# A minibinder against a UPF0102 protein from Mycetocola

The surface that the binder covered had an exposed β-strand, a greasy patch on the helix beside it, and a cluster of arginines near an aspartate. It belonged to UPF0102 protein D9V34_11730 from Mycetocola. Nothing was tested at the bench: the structures and the effects on binding were all computed.

Target sequence: MTQRRGRYNNQRVGREGETIAAHFLRELGFTITRQNWRCQYGEVDIIARDRAGTLIFVEVKTRRSHGAGDPLEAITPLKLSRMNAVAQEWRRQHLFTGRIRLDAIGITLGIPGGPRIEHLRGVS

Starting binder, 68 residues: MKLTAARLKEILAASPQVAEVRVDPLRGGRYRVTVRLKAQPNGTIKYETDNLRAVLEDLERDDGVKLP

In silico complex, binder last:
């Protein structure tokens, strides 16, 4: 099936990146708790638990270009503030008292050898 | 007891699960630690932190990296 429509291609690239990121986390032994969770402060792409039970809120950034742009260099202080607010809202709604961490995963598609994955732990 | 960047790199490089480790200084006494595990050749794990011991503890706890 060809991907000739730009908007569908962008949505598919983002969804493909989230699928790759979730698989990568599972291979590390993480458990996926939720994907694409929304609250009044925003949305988070993946909520996972690591092997130790830390609840990890993950922003996934996916690109096809290998150029000068690093997917993880796009995380601004404003985005970090939003991620933090989303994580605290989850804590309130689920009465979670354990450790929380904010992470980012950069996915670069369309390069030889398959997707490149970069997992930045503790972005705040 | 303080863990130095050189000691962190030495410990991680000696681990059988670690394929590569790099430690780069950042501003303000922070470091970027980059680790590639043998089990995941297409992925890297990165930390930007002033607490290098927490990196070792995290990798041991979360990824099963054996430490001396």
């Amino acid at each position: 099936m060809t991907q000739r429509r730009g908007r569908y291609n962008n949505q598919r690239v983002g969804r493909e990146g989230e699928t790759i990121a979730a698989h990568f986390l599972r291979e590390l032994g993480f458990t996926i708790t939720r994907q694409n969770w929304r609250c009044q402060y925003g949305e988070v792409d993946i909520i996972a638990r690591d092997r130790a039970g830390t609840l990890i809120f993950v922003e996934v950034k996916t690109r096809r270009s290998h150029g000068a742009g690093d997917p993880l260099e796009a995380i601004t202080p404003l985005k970090l503030s939003r991620m933090n607010a989303v994580a605290q809202e989850w804590r309130r709604q689920h009465l979670f008292t354990g450790r929380i961490r904010l992470d980012a995963i950069g996915i670069t598609l369309g390069i030889p050898g398959g997707p490149r994955i970069e997992h930045l732990r503790g972005v705040s | 007891m303080k863990l130095t960047a050189a000691r962190l790199k030495e410990i991680l490089a000696a681990s059988p699960q670690v394929a590569e480790v790099r430690v780069d200084p950042l501003r303000g006494g922070r470091y970027r630690v980059t680790v590639r595990l043998k089990a995941q050749p297409n992925g890297t794990i990165k930390y930007e932190t002033d607490n290098l011991r927490a990196v070792l503890e995290d990798l041991e706890r979360d990824d099963g990296v054996k430490l001396p």

The binder laid its third strand alongside the target's exposed strand, with Asn42, Thr44 and Lys46 making backbone hydrogen bonds along target Ile117, His119 and Arg121. From the binder's second helix, Asp58, Asp62 and Asp63 faced the region around target Arg101 and Arg121. A script chose substitutions, and each candidate was built from and compared with the incumbent, the best design up to that point.

## The paired strand and the fold behind it

The first candidate changed binder Thr44 to His and Tyr47 to Asp, and its predicted affinity was about the same as the start's. His44 kept the backbone pairing and added contact with target Arg116 and Glu118. Asp47 only grazed target Arg121, giving up the tyrosine's hydrogen bond and close fit. Gains and losses may have cancelled, or neither may have mattered much. The starting design remained the incumbent.

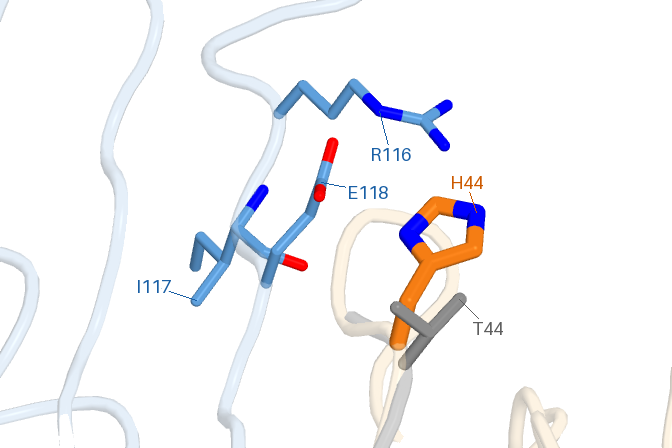
Binder Thr44 to His beside target Arg116, Ile117 and Glu118, with the old side chain gray, the new one orange and target residues blue. Only one of the repeated predictions is pictured each time, with dashes for its possible hydrogen bonds; the description keeps to bonds found in a majority of the models.

Changing Leu59 to Asp, in the binder's second helix, gave a far poorer predicted binder. The leucine had scarcely reached target Arg121, yet without it the binder could not be placed reliably on the target. Leucines often hold a helix against the rest of a fold, so a charge here may have disturbed the binder's own structure. The substitution was dropped.

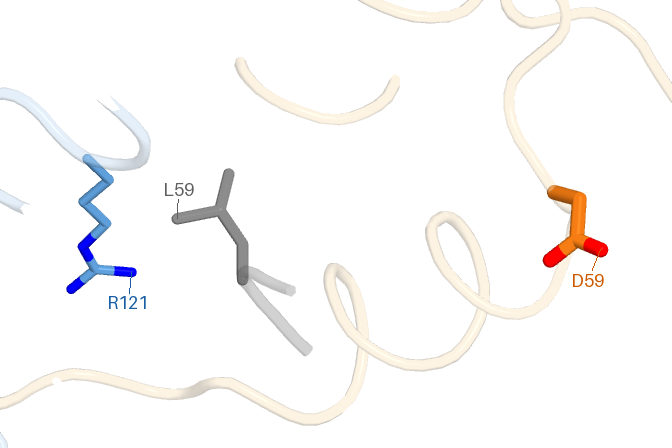
Binder Leu59 to Asp, laid onto the earlier design's pose, near target Arg121.

Binder Leu3 to Ile left predicted affinity essentially unchanged. Neither side chain made lasting contact with the target from this loop, and the two are alike in size and greasiness. The incumbent stayed.

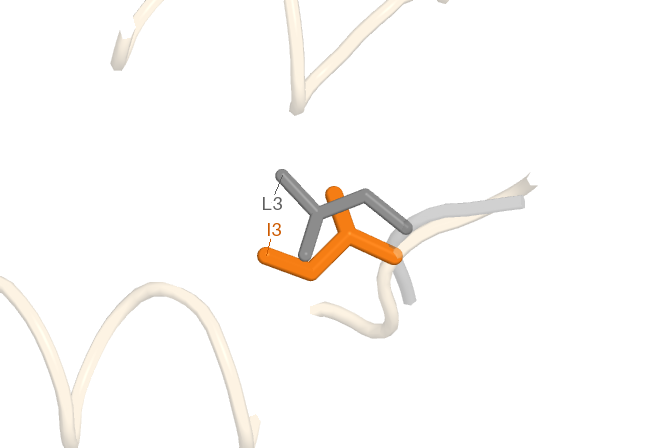
Binder Leu3 to Ile, with no target residue near enough to draw.

## The patch around target Phe24 and Ile117

Asn42 to Tyr, in the loop entering the binder's third strand, was expected to reduce affinity. The tyrosine lay against target Phe24 and Ile117 and hydrogen-bonded to Glu27, but the backbone bond that the asparagine had made with Ile117 disappeared. Accommodating the ring probably pulled this end of the strand out of its pairing, at a cost the new contacts did not repay. Asn42 was retained.

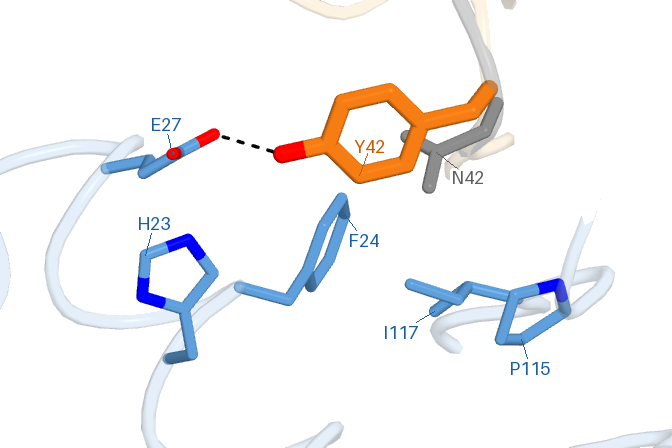
Binder Asn42 to Tyr among target His23, Phe24, Glu27, Pro115 and Ile117.

One position along, Gly43 to Ala made a better predicted binder. Glycine had only brushed target Phe24 and Ile117, whereas the alanine's methyl group settled against both. Elsewhere, binder Asp62 gained contact with target Phe30. Covering nonpolar surface was the likely benefit, perhaps helped by a less flexible backbone. This candidate became the incumbent.

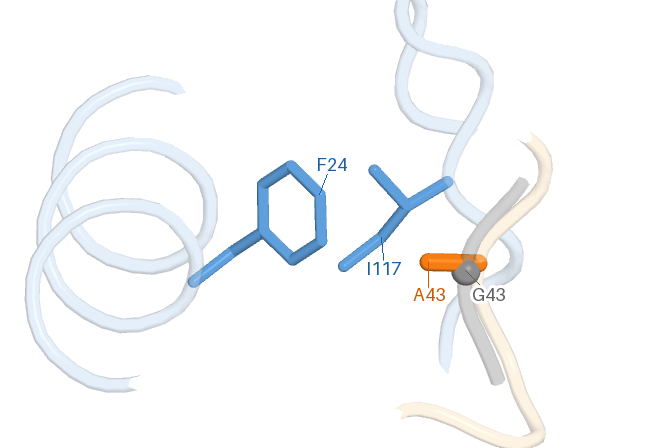
Binder Gly43 to Ala next to target Phe24 and Ile117.

With binder Tyr31 to Phe and Ala43 to Phe together, predicted affinity hardly moved. Position 31, on the second strand, had no persistent target contact in either form. Phe43 touched target Phe24 and Ile117, as alanine had, and extended to His119. The larger ring could be accommodated, but the pair offered no evident advantage and was not kept.

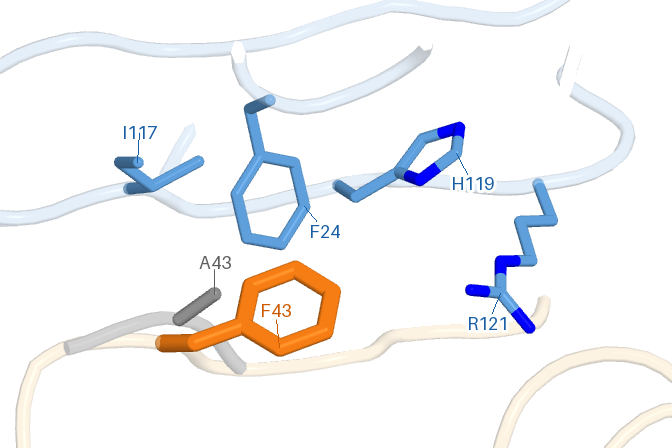
Binder Ala43 to Phe with target Phe24, Ile117, His119 and Arg121.

Pairing Ala43 to Phe with Glu48 to Tyr produced a poorer predicted binder. Phe43 now also reached target Leu28, and Tyr48 leaned on target Leu120, where the glutamate had made no stable contact. However, binder Asp58 lost its salt bridge to target Arg121. Since Phe43 had been tolerated in the previous pair, suspicion fell on Tyr48 or on the combination, though neither substitution was tried alone. Both were discarded.

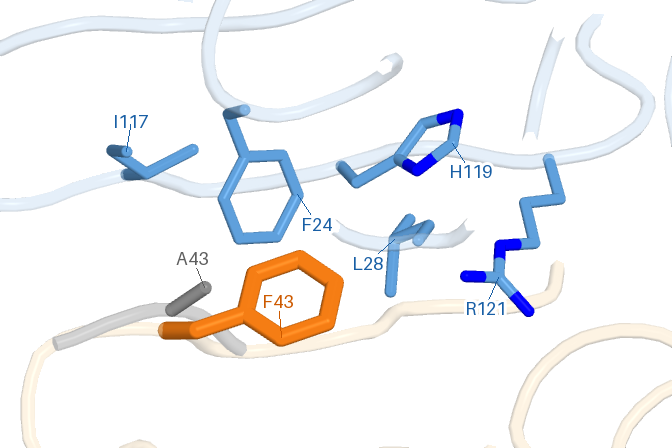
Binder Ala43 to Phe with target Phe24, Leu28, Ile117, His119 and Arg121.

## Target Arg121 and its strand

Predicted affinity was far lower when binder Asp58 to Pro was combined with Asp63 to Met. Asp58 had formed salt bridges with target Arg101 and Arg121, and Asp63 with Arg121. Proline made only glancing contact with Arg121, while methionine rested on target Leu28. Binder Asp62 picked up a bridge to Arg121, evidently too little to compensate. Lost charge pairing and proline's tendency to break helices were both plausible causes, and the incumbent stood.

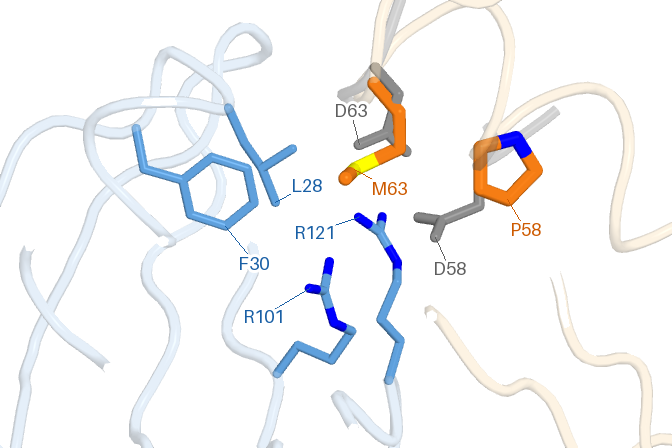
Binder Asp63 to Met and Asp58 to Pro with target Leu28, Phe30, Arg101 and Arg121.

On the binder's third strand, Thr44 to Ser was expected neither to enhance nor to reduce affinity appreciably. Serine made the same backbone hydrogen bonds to target Ile117 and His119, which suggested that threonine's extra methyl contributed little. Thr44 stayed in place.

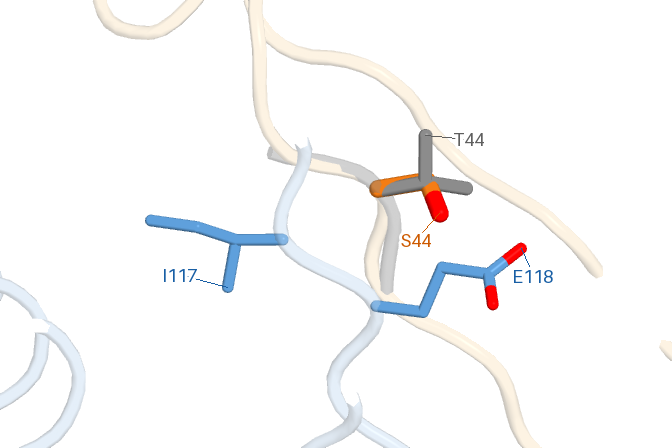
Binder Thr44 to Ser beside target Ile117 and Glu118.

The charge reversal Asp63 to Arg yielded a much poorer predicted binder. A salt bridge with target Arg121 gave way to a positive charge close to that same arginine. Although the new side chain touched target Leu28, binder Tyr47 lost its hydrogen bond to Arg121 and binder Ala43 lost contact with target Ile117. Trading attraction for repulsion seemed to unsettle the neighboring strand too. The candidate was set aside.

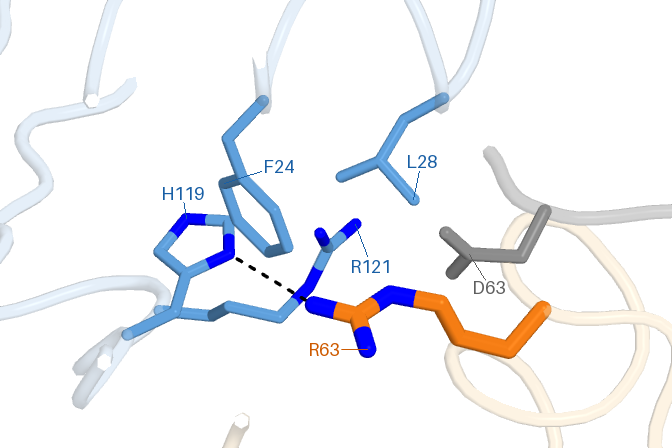
Binder Asp63 to Arg among target Phe24, Leu28, His119 and Arg121.

## The target's helix and the surface around its Asp50

Binder Asp62 to Val was expected to enhance affinity greatly. In the incumbent, this helix residue sat against target Phe30 and Asp50, putting a negative charge beside another. Valine kept both contacts without the charge, and its backbone hydrogen-bonded to target Arg51. Relief of repulsion was a likely explanation, along with a nonpolar neighbor for the phenylalanine ring. The new incumbent carried Ala43 and Val62.

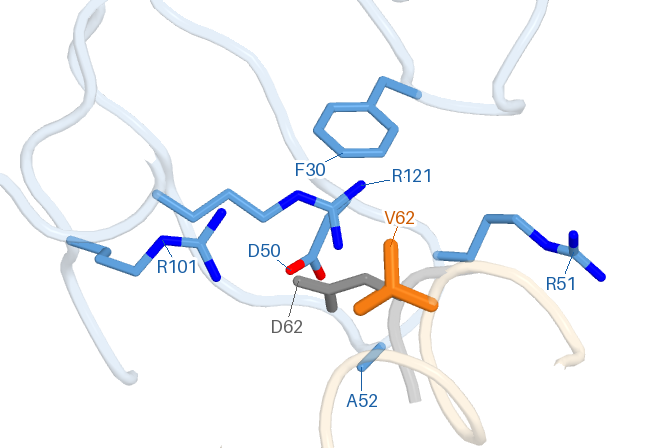
Binder Asp62 to Val with target Phe30, Asp50, Arg51, Ala52, Arg101 and Arg121.

Trimming Val62 to Ala gave a comparable predicted binder. Alanine still touched target Asp50 but lost the Phe30 contact and the hydrogen bond to Arg51. Those interactions therefore looked dispensable, and the earlier gain probably came mostly from removing the aspartate. Val62 was carried forward.

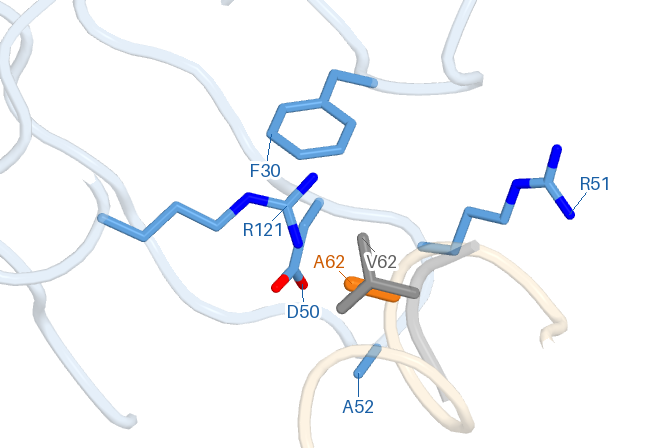
Binder Val62 to Ala with target Phe30, Asp50, Arg51, Ala52 and Arg121.

The next candidate combined binder Met1 to Pro with Gln40 to His, and predicted affinity was higher. Position 1 had no regular contact with the target before or after. Gln40, in a loop, had by now been touching only target Leu28, whereas histidine spread across Phe24, Glu27 and Leu28. A flat ring covering this helix face was the more visible explanation, but the two substitutions were never separated. Both entered the incumbent, despite the loss of the bond between binder Val62 and target Arg51.

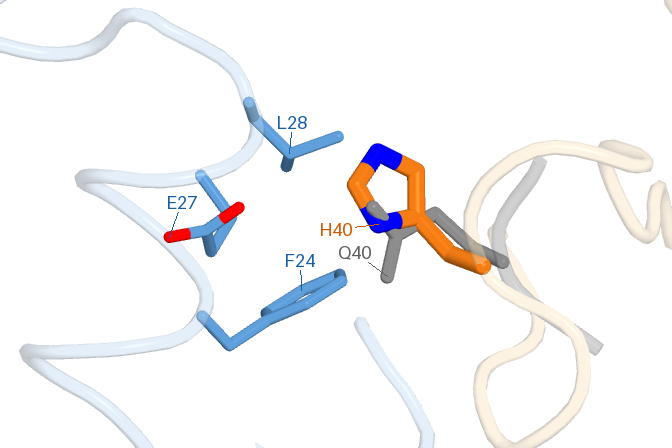
Binder Gln40 to His against target Phe24, Glu27 and Leu28.

Reverting binder Val62 to Asp lowered predicted affinity. The aspartate gained a salt bridge to target Arg101 and a backbone hydrogen bond to Arg51, but it again put its charge next to target Asp50. That supported the inference that an acid cost more here than its favorable contacts returned. Valine stayed.

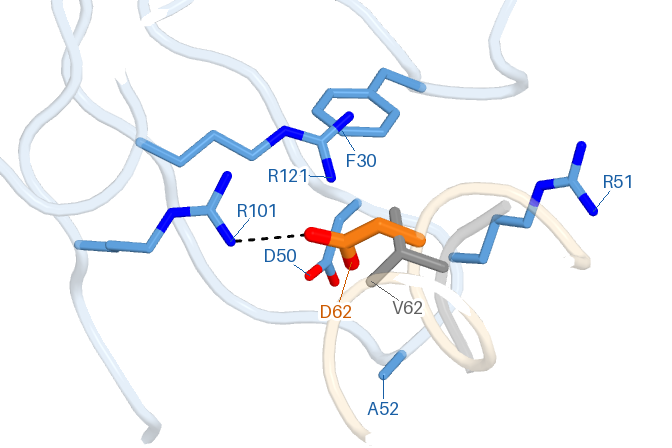
Binder Val62 to Asp with target Phe30, Asp50, Arg51, Ala52, Arg101 and Arg121.

## Both faces of the target's strand

Binder Lys46 to Arg with Glu48 to Asn made no real difference to predicted affinity. Arginine preserved the lysine's backbone bonds to target His119 and Arg121, its salt bridge to Glu118 and its contact with Leu120, and added a bridge to target Asp70. Asn48 only skimmed Leu120, on which Glu48 had come to rest in the incumbent. With no net benefit, neither substitution was adopted.

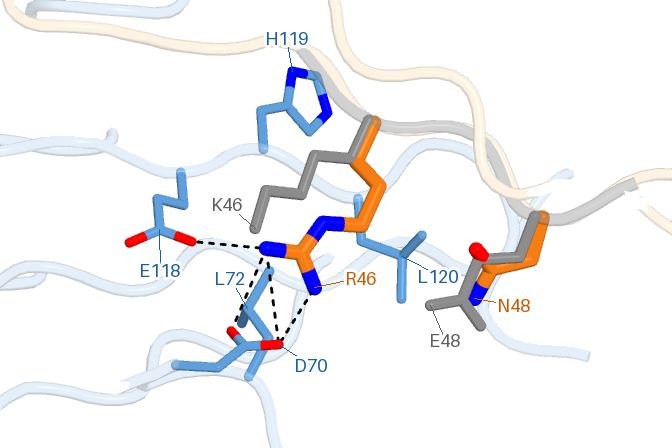
Binder Lys46 to Arg and Glu48 to Asn with target Asp70, Leu72, Glu118, His119 and Leu120.

After Thr44 to Ile, the candidate was about as good a predicted binder as the incumbent. Isoleucine added contact with target Glu118 and kept the backbone bonds to Ile117 and His119. Histidine and serine had kept those bonds too, so this position appeared to work mainly through its main chain. Threonine was retained.

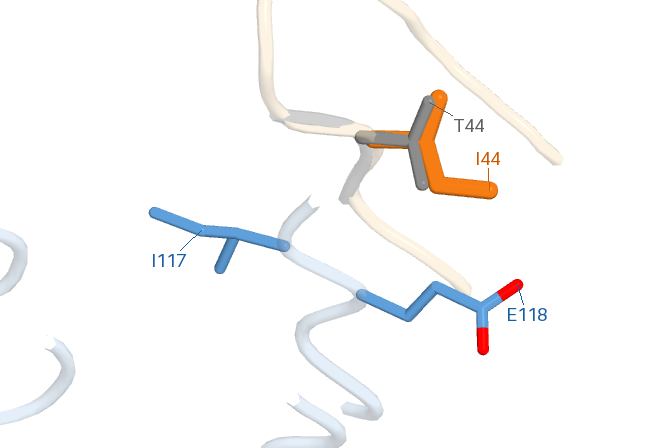
Binder Thr44 to Ile beside target Ile117 and Glu118.

Together, binder Ala43 to Leu and Tyr47 to Gln were expected to reduce affinity sharply. Alanine had nestled against target Phe24 and Ile117, and tyrosine against Arg121. The binder now adopted a different pose, in which neither new residue consistently met the target. Earlier pairs had tolerated phenylalanine at 43 and aspartate at 47, so neither bulk nor loss of the tyrosine was a sufficient explanation, and the contacts left the cause open. The pair was rejected.

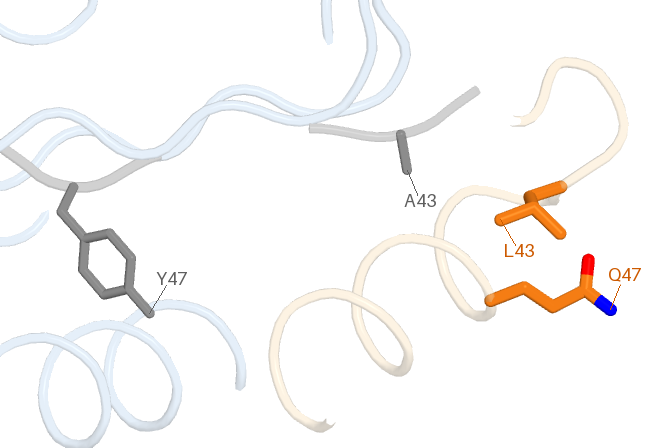
Binder Ala43 to Leu and Tyr47 to Gln, with the old binder laid onto the new pose and no target residue near enough to draw.

With binder Asp63 to Trp, predicted affinity was much lower. The large ring touched target Phe24, Leu28, His119 and Arg121, but the salt bridge to Arg121 was gone. Binder Tyr47 also lost its hydrogen bond to that arginine, and binder His40 its contact with target Glu27. Broad contact apparently could not replace a well-placed negative charge, and Asp63 remained.

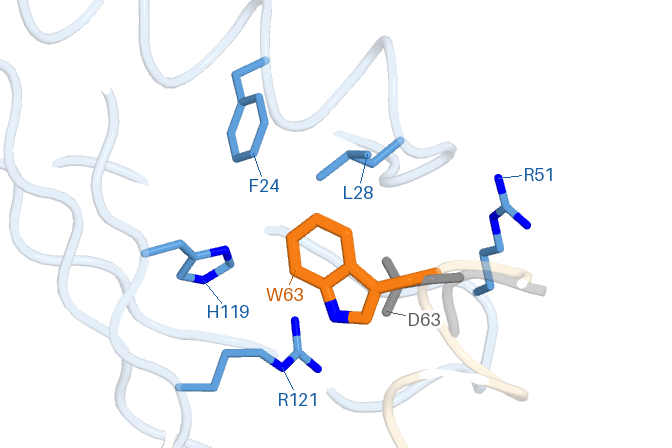
Binder Asp63 to Trp among target Phe24, Leu28, Arg51, His119 and Arg121.

## The whole interface

The best design overall carried Met1 to Pro, Gln40 to His, Gly43 to Ala and Asp62 to Val. It was a far better predicted binder than the start, and its interface was modelled with confidence.

Final sequence: PKLTAARLKEILAASPQVAEVRVDPLRGGRYRVTVRLKAHPNATIKYETDNLRAVLEDLERVDGVKLP

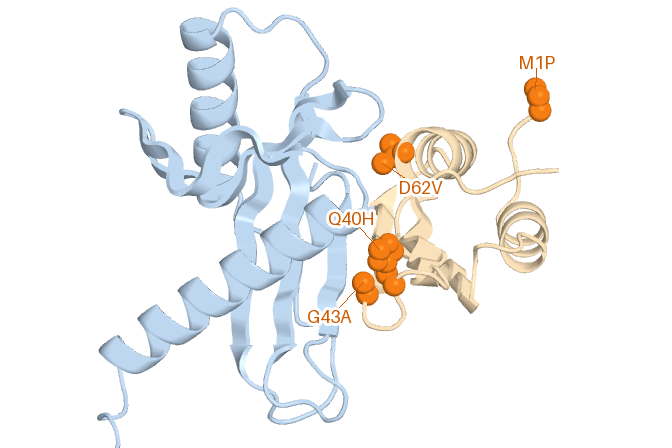
The whole final complex, with the target pale blue, the binder pale orange and the side chains that differ from the start as orange spheres.

The predictions favored a binder that paired its backbone, through positions 42, 44 and 46, with the target strand from Ile117 to Arg121. Asparagine suited binder position 42, position 44 accepted varied side chains, and either lysine or arginine at 46 could pair with target Glu118. Over target Phe24 and Ile117, a small nonpolar residue at binder position 43 was enough. Histidine at 40 covered the adjacent target helix, though its benefit was seen only together with Pro1.

On the binder's helix, the predictions favored precisely placed charge. Position 63 called for aspartate facing target Arg121, while its neighbor at 62 did better as valine or alanine beside target Asp50. Binder Asp58 bridged target Arg101 and Arg121 and looked worth keeping, although it was never changed alone, and binder Leu59 probably supported the fold.

The binder changes to avoid were an acid at 59 or 62, tyrosine at 42, loss of the acid at 63 and, on less direct evidence, proline in the helix. Extra side-chain contact did not raise predicted affinity when it came at the price of strand pairing or a salt bridge to target Arg121.